# Changing a minibinder's side chains against ribosomal protein uL18

The target is the bacterial large ribosomal subunit protein uL18.

Target sequence: MNKNQHKSNKRSRRRAQIRRSVVGGPERPRLAVYKSLNHIYAQVIDDLAGKTLLAASTRDKDLGADKTGNVAAAAAVGKRLADKAKAAGVSKVVFDRSGFRYHGRIKALADAARKGGLDF

Starting minibinder: QEDYYDNKDDLEELLFLQEQALETIRRQPDDPVGRKIRAWFLEDFPELQARYEEALAAEEAAQ

Computed backbone of the complex, before any changes:
């Protein structure tokens, strides 16, 4: 190992692994959606800057959902995400369903986000 | 009903996509929001947390 720059190169290799999928930029950030058995998560990410611009999930205490693992909760997350995007001036995203099928909770979140004004 | 089928399909999908799940959490930005969401997601899957930590350690050792 010759220099501290080898540690920087390891971070660059991690970024290259991200490029196996959808990549977002400043004009069209990545809307990444993924789920667990009881929760669903959405982030709007500028992959070039390595920064989360906004996020919403069923883990948000003020979402108001009675249950967190169903289609209704996913739709609520989608609406909240669209509201946050509007407030932040984000209107266009590229959708990344993170390998999950476009159905169920993933679809419900996406449909609600589109209805709330996100273009993707 | 629909909630039951959605959770059952999700379990089967997650088991099928375990490697994709690790890639998903690796793709989180290393900013405060990204770290918080990664921690929440890993709380949902404690076994994935161990595998995520192993993958990071293996990457570090391979330099």
């Amino acid at each position: 190992m010759n220099k501290n720059q080898h540690k920087s190169n390891k971070r660059s290799r991690r970024r290259a692994q991200i490029r196996r999928s959808v990549v977002g930029g400043p004009e069209r950030p990545r809307l990444a959606v993924y789920k667990s058995l009881n929760h669903i998560y959405a982030q709007v990410i500028d992959d070039l800057a390595g920064k989360t611009l906004l996020a919403a999930s069923t883990r948000d205490k003020d979402l108001g959902a009675d249950k967190t693992g169903n289609v209704a909760a996913a739709a609520a997350v989608g609406k909240r995400l669209a509201d946050k995007a509007k407030a932040a001036g984000v209107s266009k995203v590229v959708f990344d369903r993170s390998g999950f099928r476009y159905h169920g909770r993933i679809k419900a979140l996406a449909d609600a986000a589109r209805k709330g004004g996100l273009d993707f | 009903q629909e909630d039951y089928y959605d959770n059952k399909d999700d379990l089967e999908e997650l088991l099928f996509l375990q490697e994709q799940a690790l890639e998903t959490i690796r793709r989180q930005p290393d900013d405060p929001v990204g770290r918080k969401i990664r921690a929440w997601f890993l709380e949902d899957f404690p076994e994935l947390q161990a595998r995520y930590e192993e993958a990071l350690a293996a990457e570090e050792a391979a330099q």

All structures here are computer models, and every binding outcome is a prediction drawn from them, not a measurement.

## The second helix and the loop before it

The first variant changes E to M at position 60 and is expected to bind about as well as the starting design. Neither side chain, near the end of the binder's second helix, makes steady contact with the target. A few contacts appear elsewhere without apparent benefit, and the starting design remains the current lead.

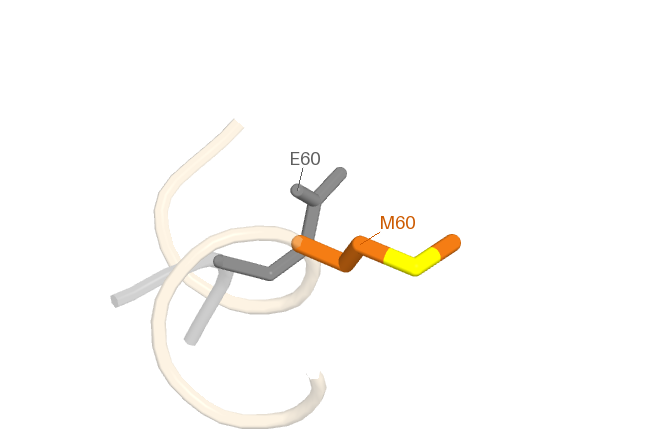
E to M at position 60, with no target residue close enough to draw; close-ups show old side chains in gray, new ones in orange and target residues in blue. Dashes in these pictures mark polar contacts in a single prediction; the description keeps to bonds found in a majority of the models.

Changing Q to S at position 28 together with I to F at position 37 is expected to make little difference. In the loop between the helices, S28 keeps the glutamine's hydrogen bond to target Q43 but loses the one to target Y34. In the second helix, F37 still packs against target Y41 and Q43, trading Y34 for A55. The binder shifts, and its first helix gains some contacts while losing salt bridges, so gains and losses may cancel.

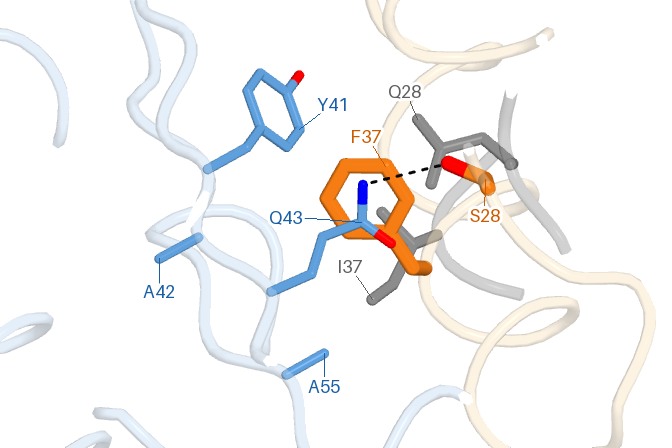
Q to S at position 28 and I to F at position 37, with target Y41, A42, Q43 and A55.

The next variant, D to H at position 44 plus E to Y at position 60, is expected to be a much weaker binder. Binder D44 hydrogen-bonds to target S36 and Y41 and forms a salt bridge with target R59; the variant cannot be placed reliably at all. Histidine is bulkier and lacks the negative charge, making it the likelier cause, though the two changes are not separated.

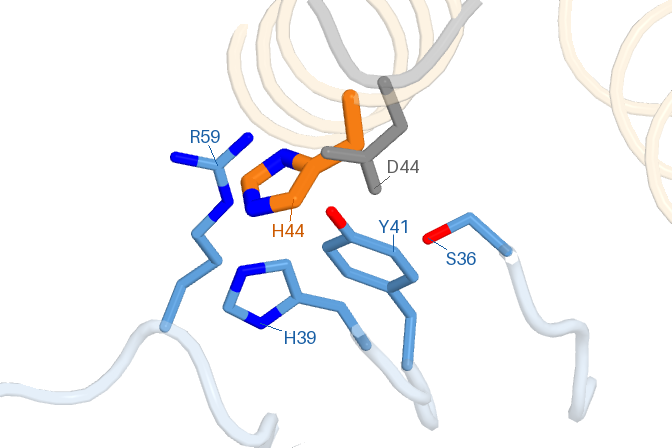
D to H at position 44, with target S36, H39, Y41 and R59.

With E to Q at position 59, binding is expected to stay much the same. Removing the charge near the end of the second helix costs a salt bridge to target R14, which suggests that this outlying pair contributes little.

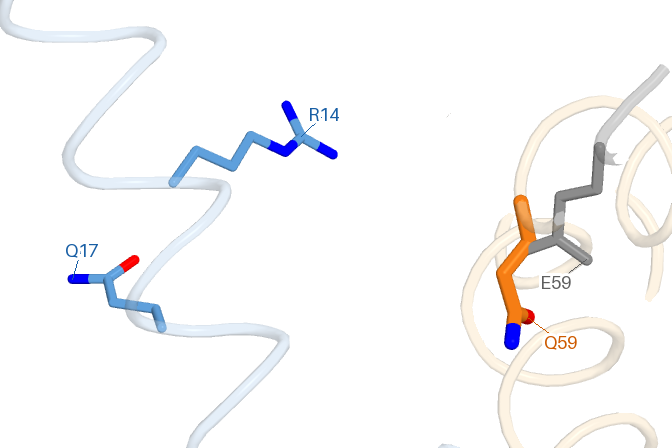
E to Q at position 59, beside target R14 and Q17.

## Around the target's L37, Y34 and T52

L to V at position 11, in the first helix, is expected to neither help nor hurt. The leucine only grazes target L37, whereas the valine packs against it. Both suit a nonpolar neighbor, and the added contact brings no evident advantage.

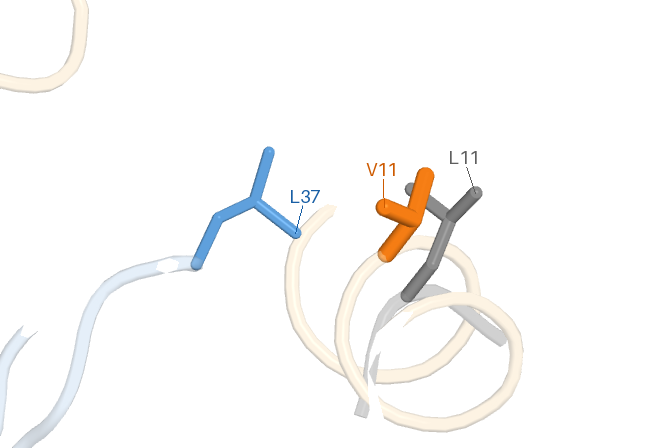
L to V at position 11, beside target L37.

A variant with D to Q at position 3 is expected to match the current lead. The aspartate, in the binder's N-terminal loop, rests against target N70, while the glutamine finds no steady partner. That contact seems dispensable in this design.

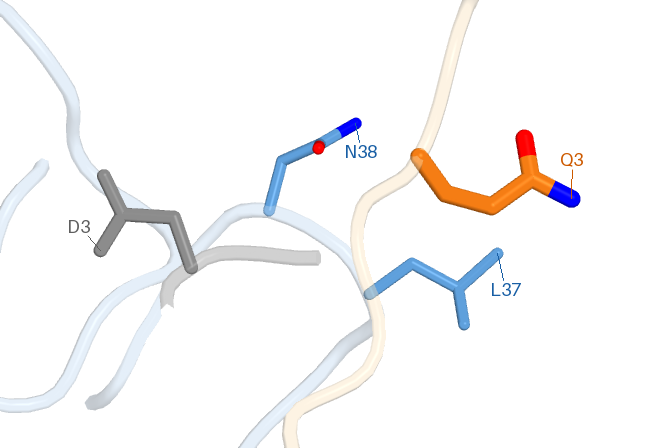
D to Q at position 3, with target L37 and N38.

Changing F to W at position 41 is expected to leave binding about level. This second-helix residue packs against target Y34 and Y41. Tryptophan keeps that packing, reaches target K35 and hydrogen-bonds to its backbone. The site apparently accepts either aromatic side chain without rewarding the larger one.

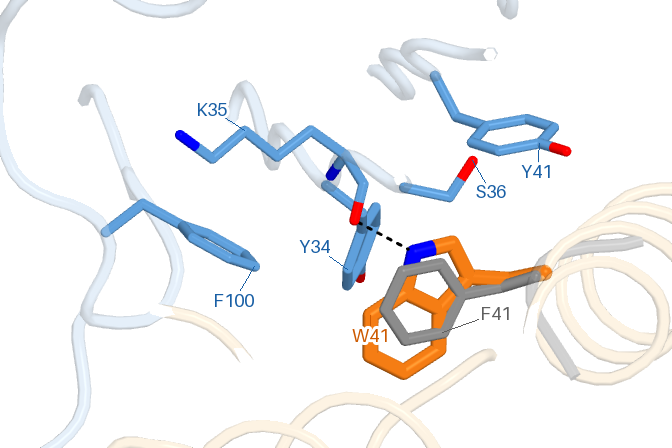
F to W at position 41, among target Y34, K35, S36, Y41 and F100.

Little change is expected from D to Q at position 6. The aspartate forms a salt bridge from the N-terminal loop to target R105, whereas the glutamine just brushes target H103 and G104. Binder D10 also pairs with R105 in the current lead, which may soften the loss.

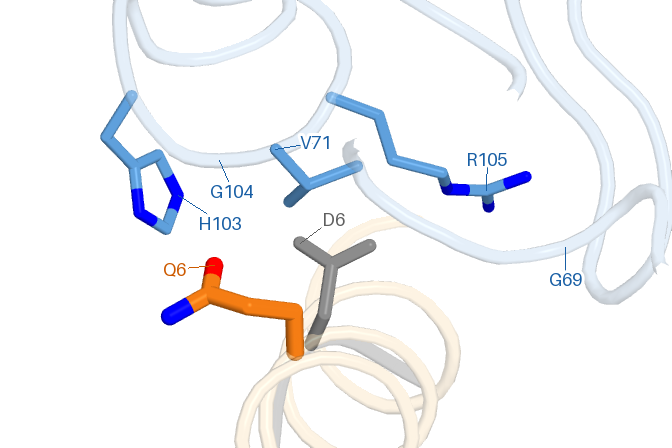
D to Q at position 6, near target V71, H103, G104 and R105.

D to Q at position 31 is expected to hurt. From the loop between the helices, binder D31 packs against target K51 and T52 and hydrogen-bonds to both the backbone and side chain of T52. With glutamine, the model finds no dependable arrangement of the complex. A short carboxylate probably fits this strand in a way that a longer, neutral amide cannot.

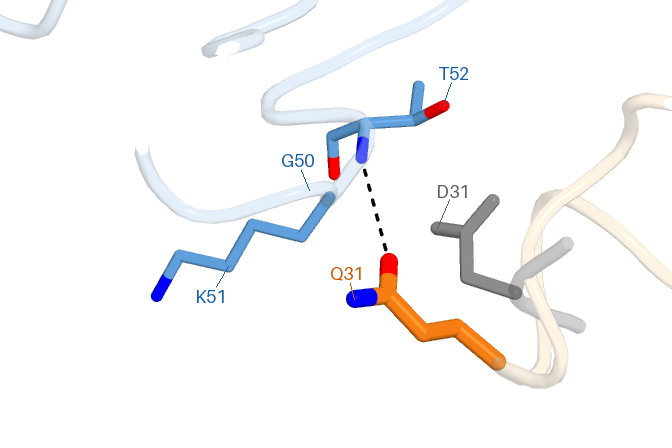
D to Q at position 31, beside target G50, K51 and T52.

Pairing E to D at position 2 with F to S at position 45 is expected to give a binder of similar strength. E2, in the N-terminal loop, loses a faint contact with target V71, and F45, in the second helix, loses its packing against target S36. Neither replacement makes steady contact, so neither original interaction looks essential here. The current lead is still the starting design.

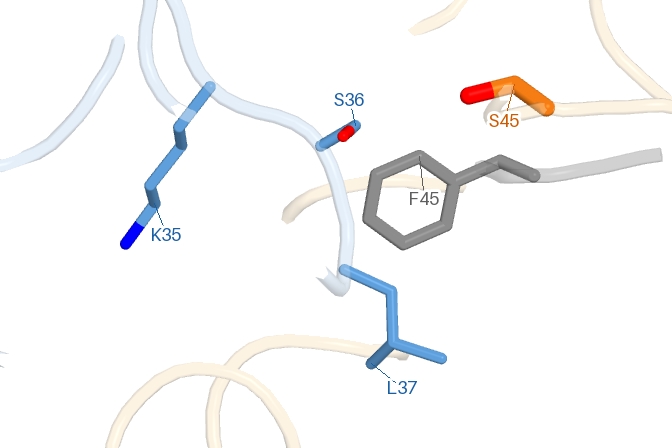
F to S at position 45, with target K35, S36 and L37.

## The N-terminal loop and the helices

The variant combining D to N at position 3 with E to R at position 19 is expected to be a stronger binder. N3 only skims target G69, where the aspartate packed against target N70, and position 19 in the first helix has no steady contact before or after. Binder I25 gains packing against target Y34, but the contacts do not clearly explain the result or single out either change. Both are carried forward into the current lead.

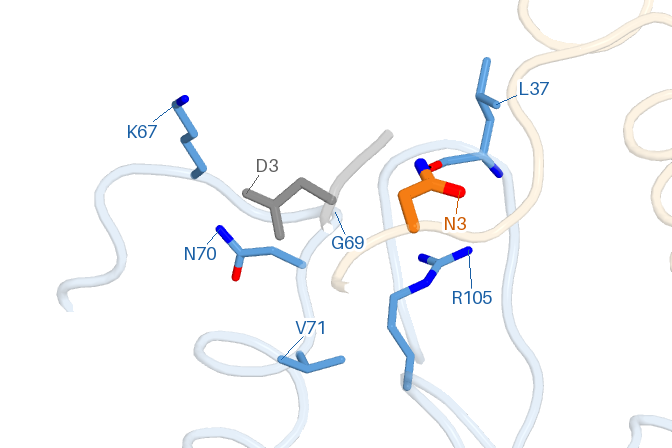
D to N at position 3, with target G69, N70, V71 and R105 among the residues drawn.

L to P at position 48 is expected to hurt badly. The leucine has only a glancing contact with target L37, yet the variant has no trustworthy placement on the target. Proline lacks the backbone NH needed for helical hydrogen bonding, so it probably distorts the second helix, which carries much of the interface.

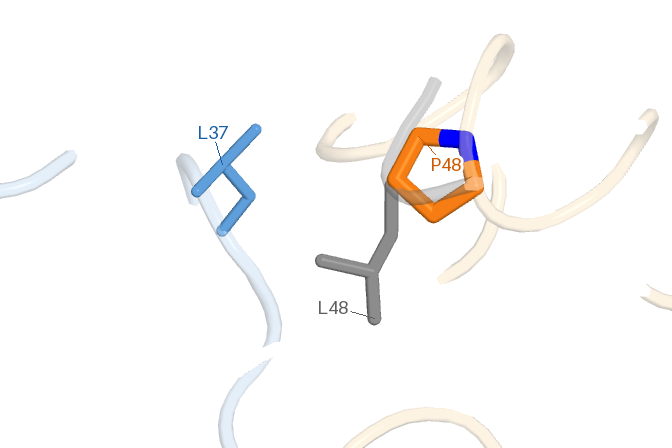
L to P at position 48, near target L37.

Changing Y to R at position 4 is expected to give a weaker binder. The tyrosine packs from the N-terminal loop against target H103 and G104, while the arginine has no steady partner. The binder shifts, and its I25 and I37 lose packing against target Y34 and Y41, respectively. A flat ring may suit this surface better than a flexible positive side chain, particularly with target R105 nearby.

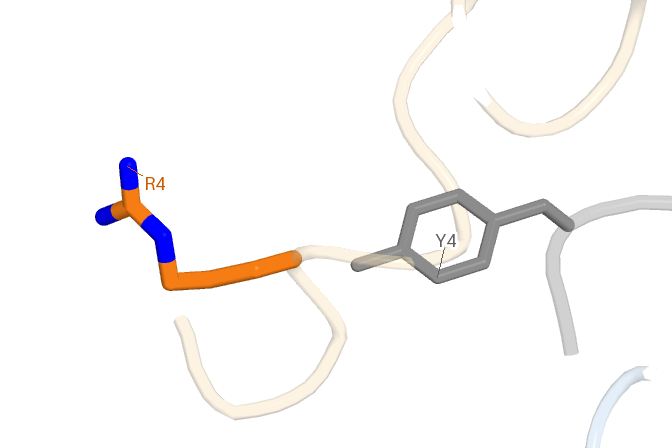
Y to R at position 4, with no target residue close enough to draw.

P to V at position 46 is expected to help. Neither residue makes steady contact with the target, so the effect is presumably indirect: valine restores a backbone NH within the second helix and may steady or reshape it. Binder Y5 now packs against target L37 and binder Q18 hydrogen-bonds to its backbone, while binder W40 loses a backbone hydrogen bond to target R59. This variant becomes the current lead.

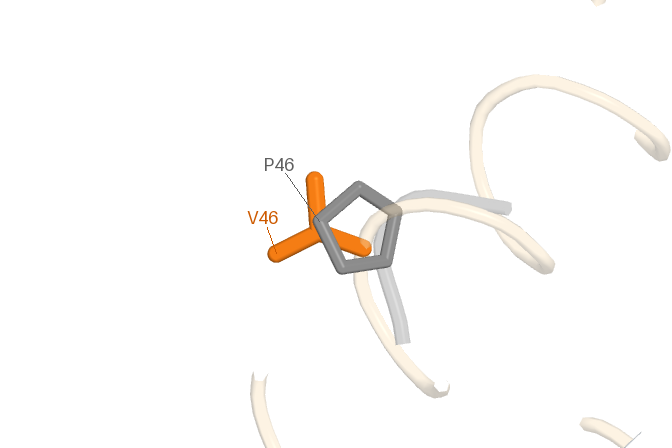
P to V at position 46, with no target residue within drawing range.

## Near the target's V71, R105 and Y34

With Q to T at position 1, binding is expected to be essentially unchanged. The glutamine has no steady contact and the threonine merely grazes target N70, so the tip of the chain seems to matter little. The current lead keeps Q1.

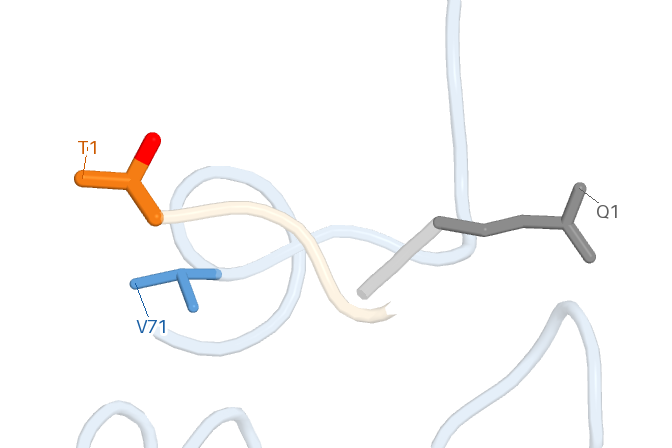
Q to T at position 1, near target V71.

N to D at position 3, which restores the starting residue, is expected to make a much stronger binder. N3 has no steady contact in the current lead, but D3 forms salt bridges with target K35 and R105 and packs against target G104 and R105. Binder E2 also settles against target N70 and V71, and binder Y5 moves from target L37 to K35. The change is kept.

Aspartate makes neither salt bridge in the starting design, where glutamine does about as well. With R19 and V46 present, the loop apparently sits where a negative charge can reach the target's lysine and arginine. A side chain's value can thus depend on the rest of the design.

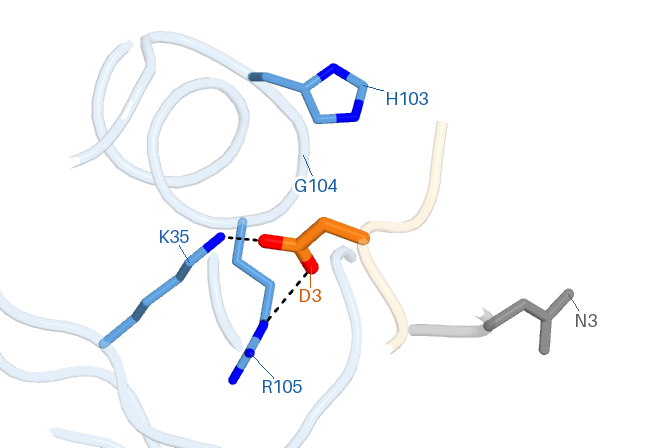
N to D at position 3, with target K35, H103, G104 and R105.

Changing Q to L at position 28 is expected to hurt. Here binder Q28 hydrogen-bonds to target Y34 and packs against target I45. Leucine packs against target Y34 and Q43 but cannot hydrogen-bond through its side chain, and binder F41 loses contact with target K35. Serine, tolerated earlier alongside F37, keeps a hydrogen bond to target Q43, so this position may need some polar link.

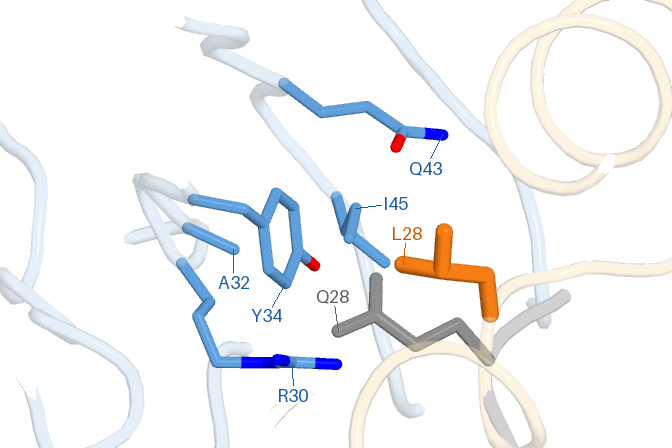
Q to L at position 28, among target R30, A32, Y34, Q43 and I45.

The variant with E to L at position 2 is expected to be a weaker binder. E2 packs against target N70 and V71 and hydrogen-bonds to the V71 backbone; leucine retains only the N70 packing. New contacts elsewhere, including a backbone hydrogen bond between binder Q1 and target V71, do not appear to compensate. Aspartate is tolerated earlier, when this position is hardly engaged, so the glutamate may matter only once the loop lies against the target.

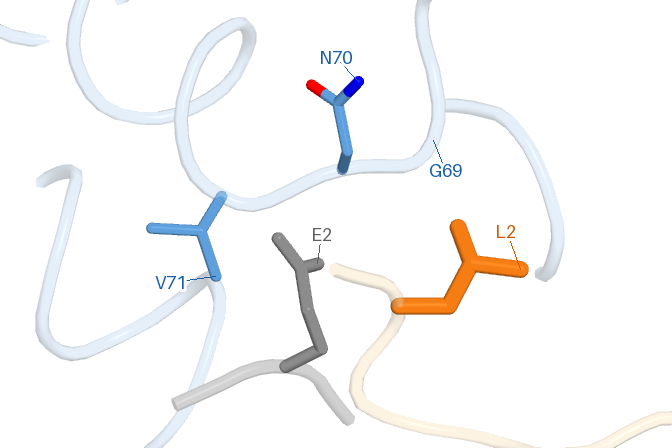
E to L at position 2, beside target G69, N70 and V71.

## What the target wants from a binder

The best design overall is the variant that restores D3. It differs from the start only by E to R at position 19 and P to V at position 46, and is expected to be a much stronger binder.

Final sequence: QEDYYDNKDDLEELLFLQRQALETIRRQPDDPVGRKIRAWFLEDFVELQARYEEALAAEEAAQ

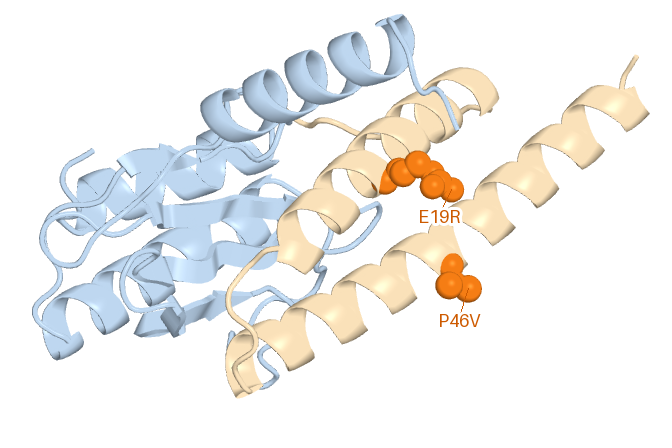
The final complex, with the target in pale blue, the binder in pale orange and side chains that differ from the start as orange spheres.

The predictions favor acidic side chains at particular polar sites: binder D3 between target K35 and R105, E2 at the target's V71 backbone, D31 at target T52 and probably D44 at target S36, Y41 and R59. They also favor a hydrogen-bonding residue at position 28 and tyrosine over arginine at position 4.

Nonpolar packing supplies much of the remaining modeled interface. Binder I25, I37, W40 and F41 cover the target's Y34 and Y41, with either F or W accepted at position 41. Binder L14 meets target L37, and binder L17 and A21 meet target F100, although these first-helix positions are untested.

The predictions argue against proline at positions 46 and 48 of the second helix, glutamine at 31, and leucine in place of the hydrogen-bonding residues at 2 and 28. Extra contacts alone, as at positions 11 and 41, bring no expected gain.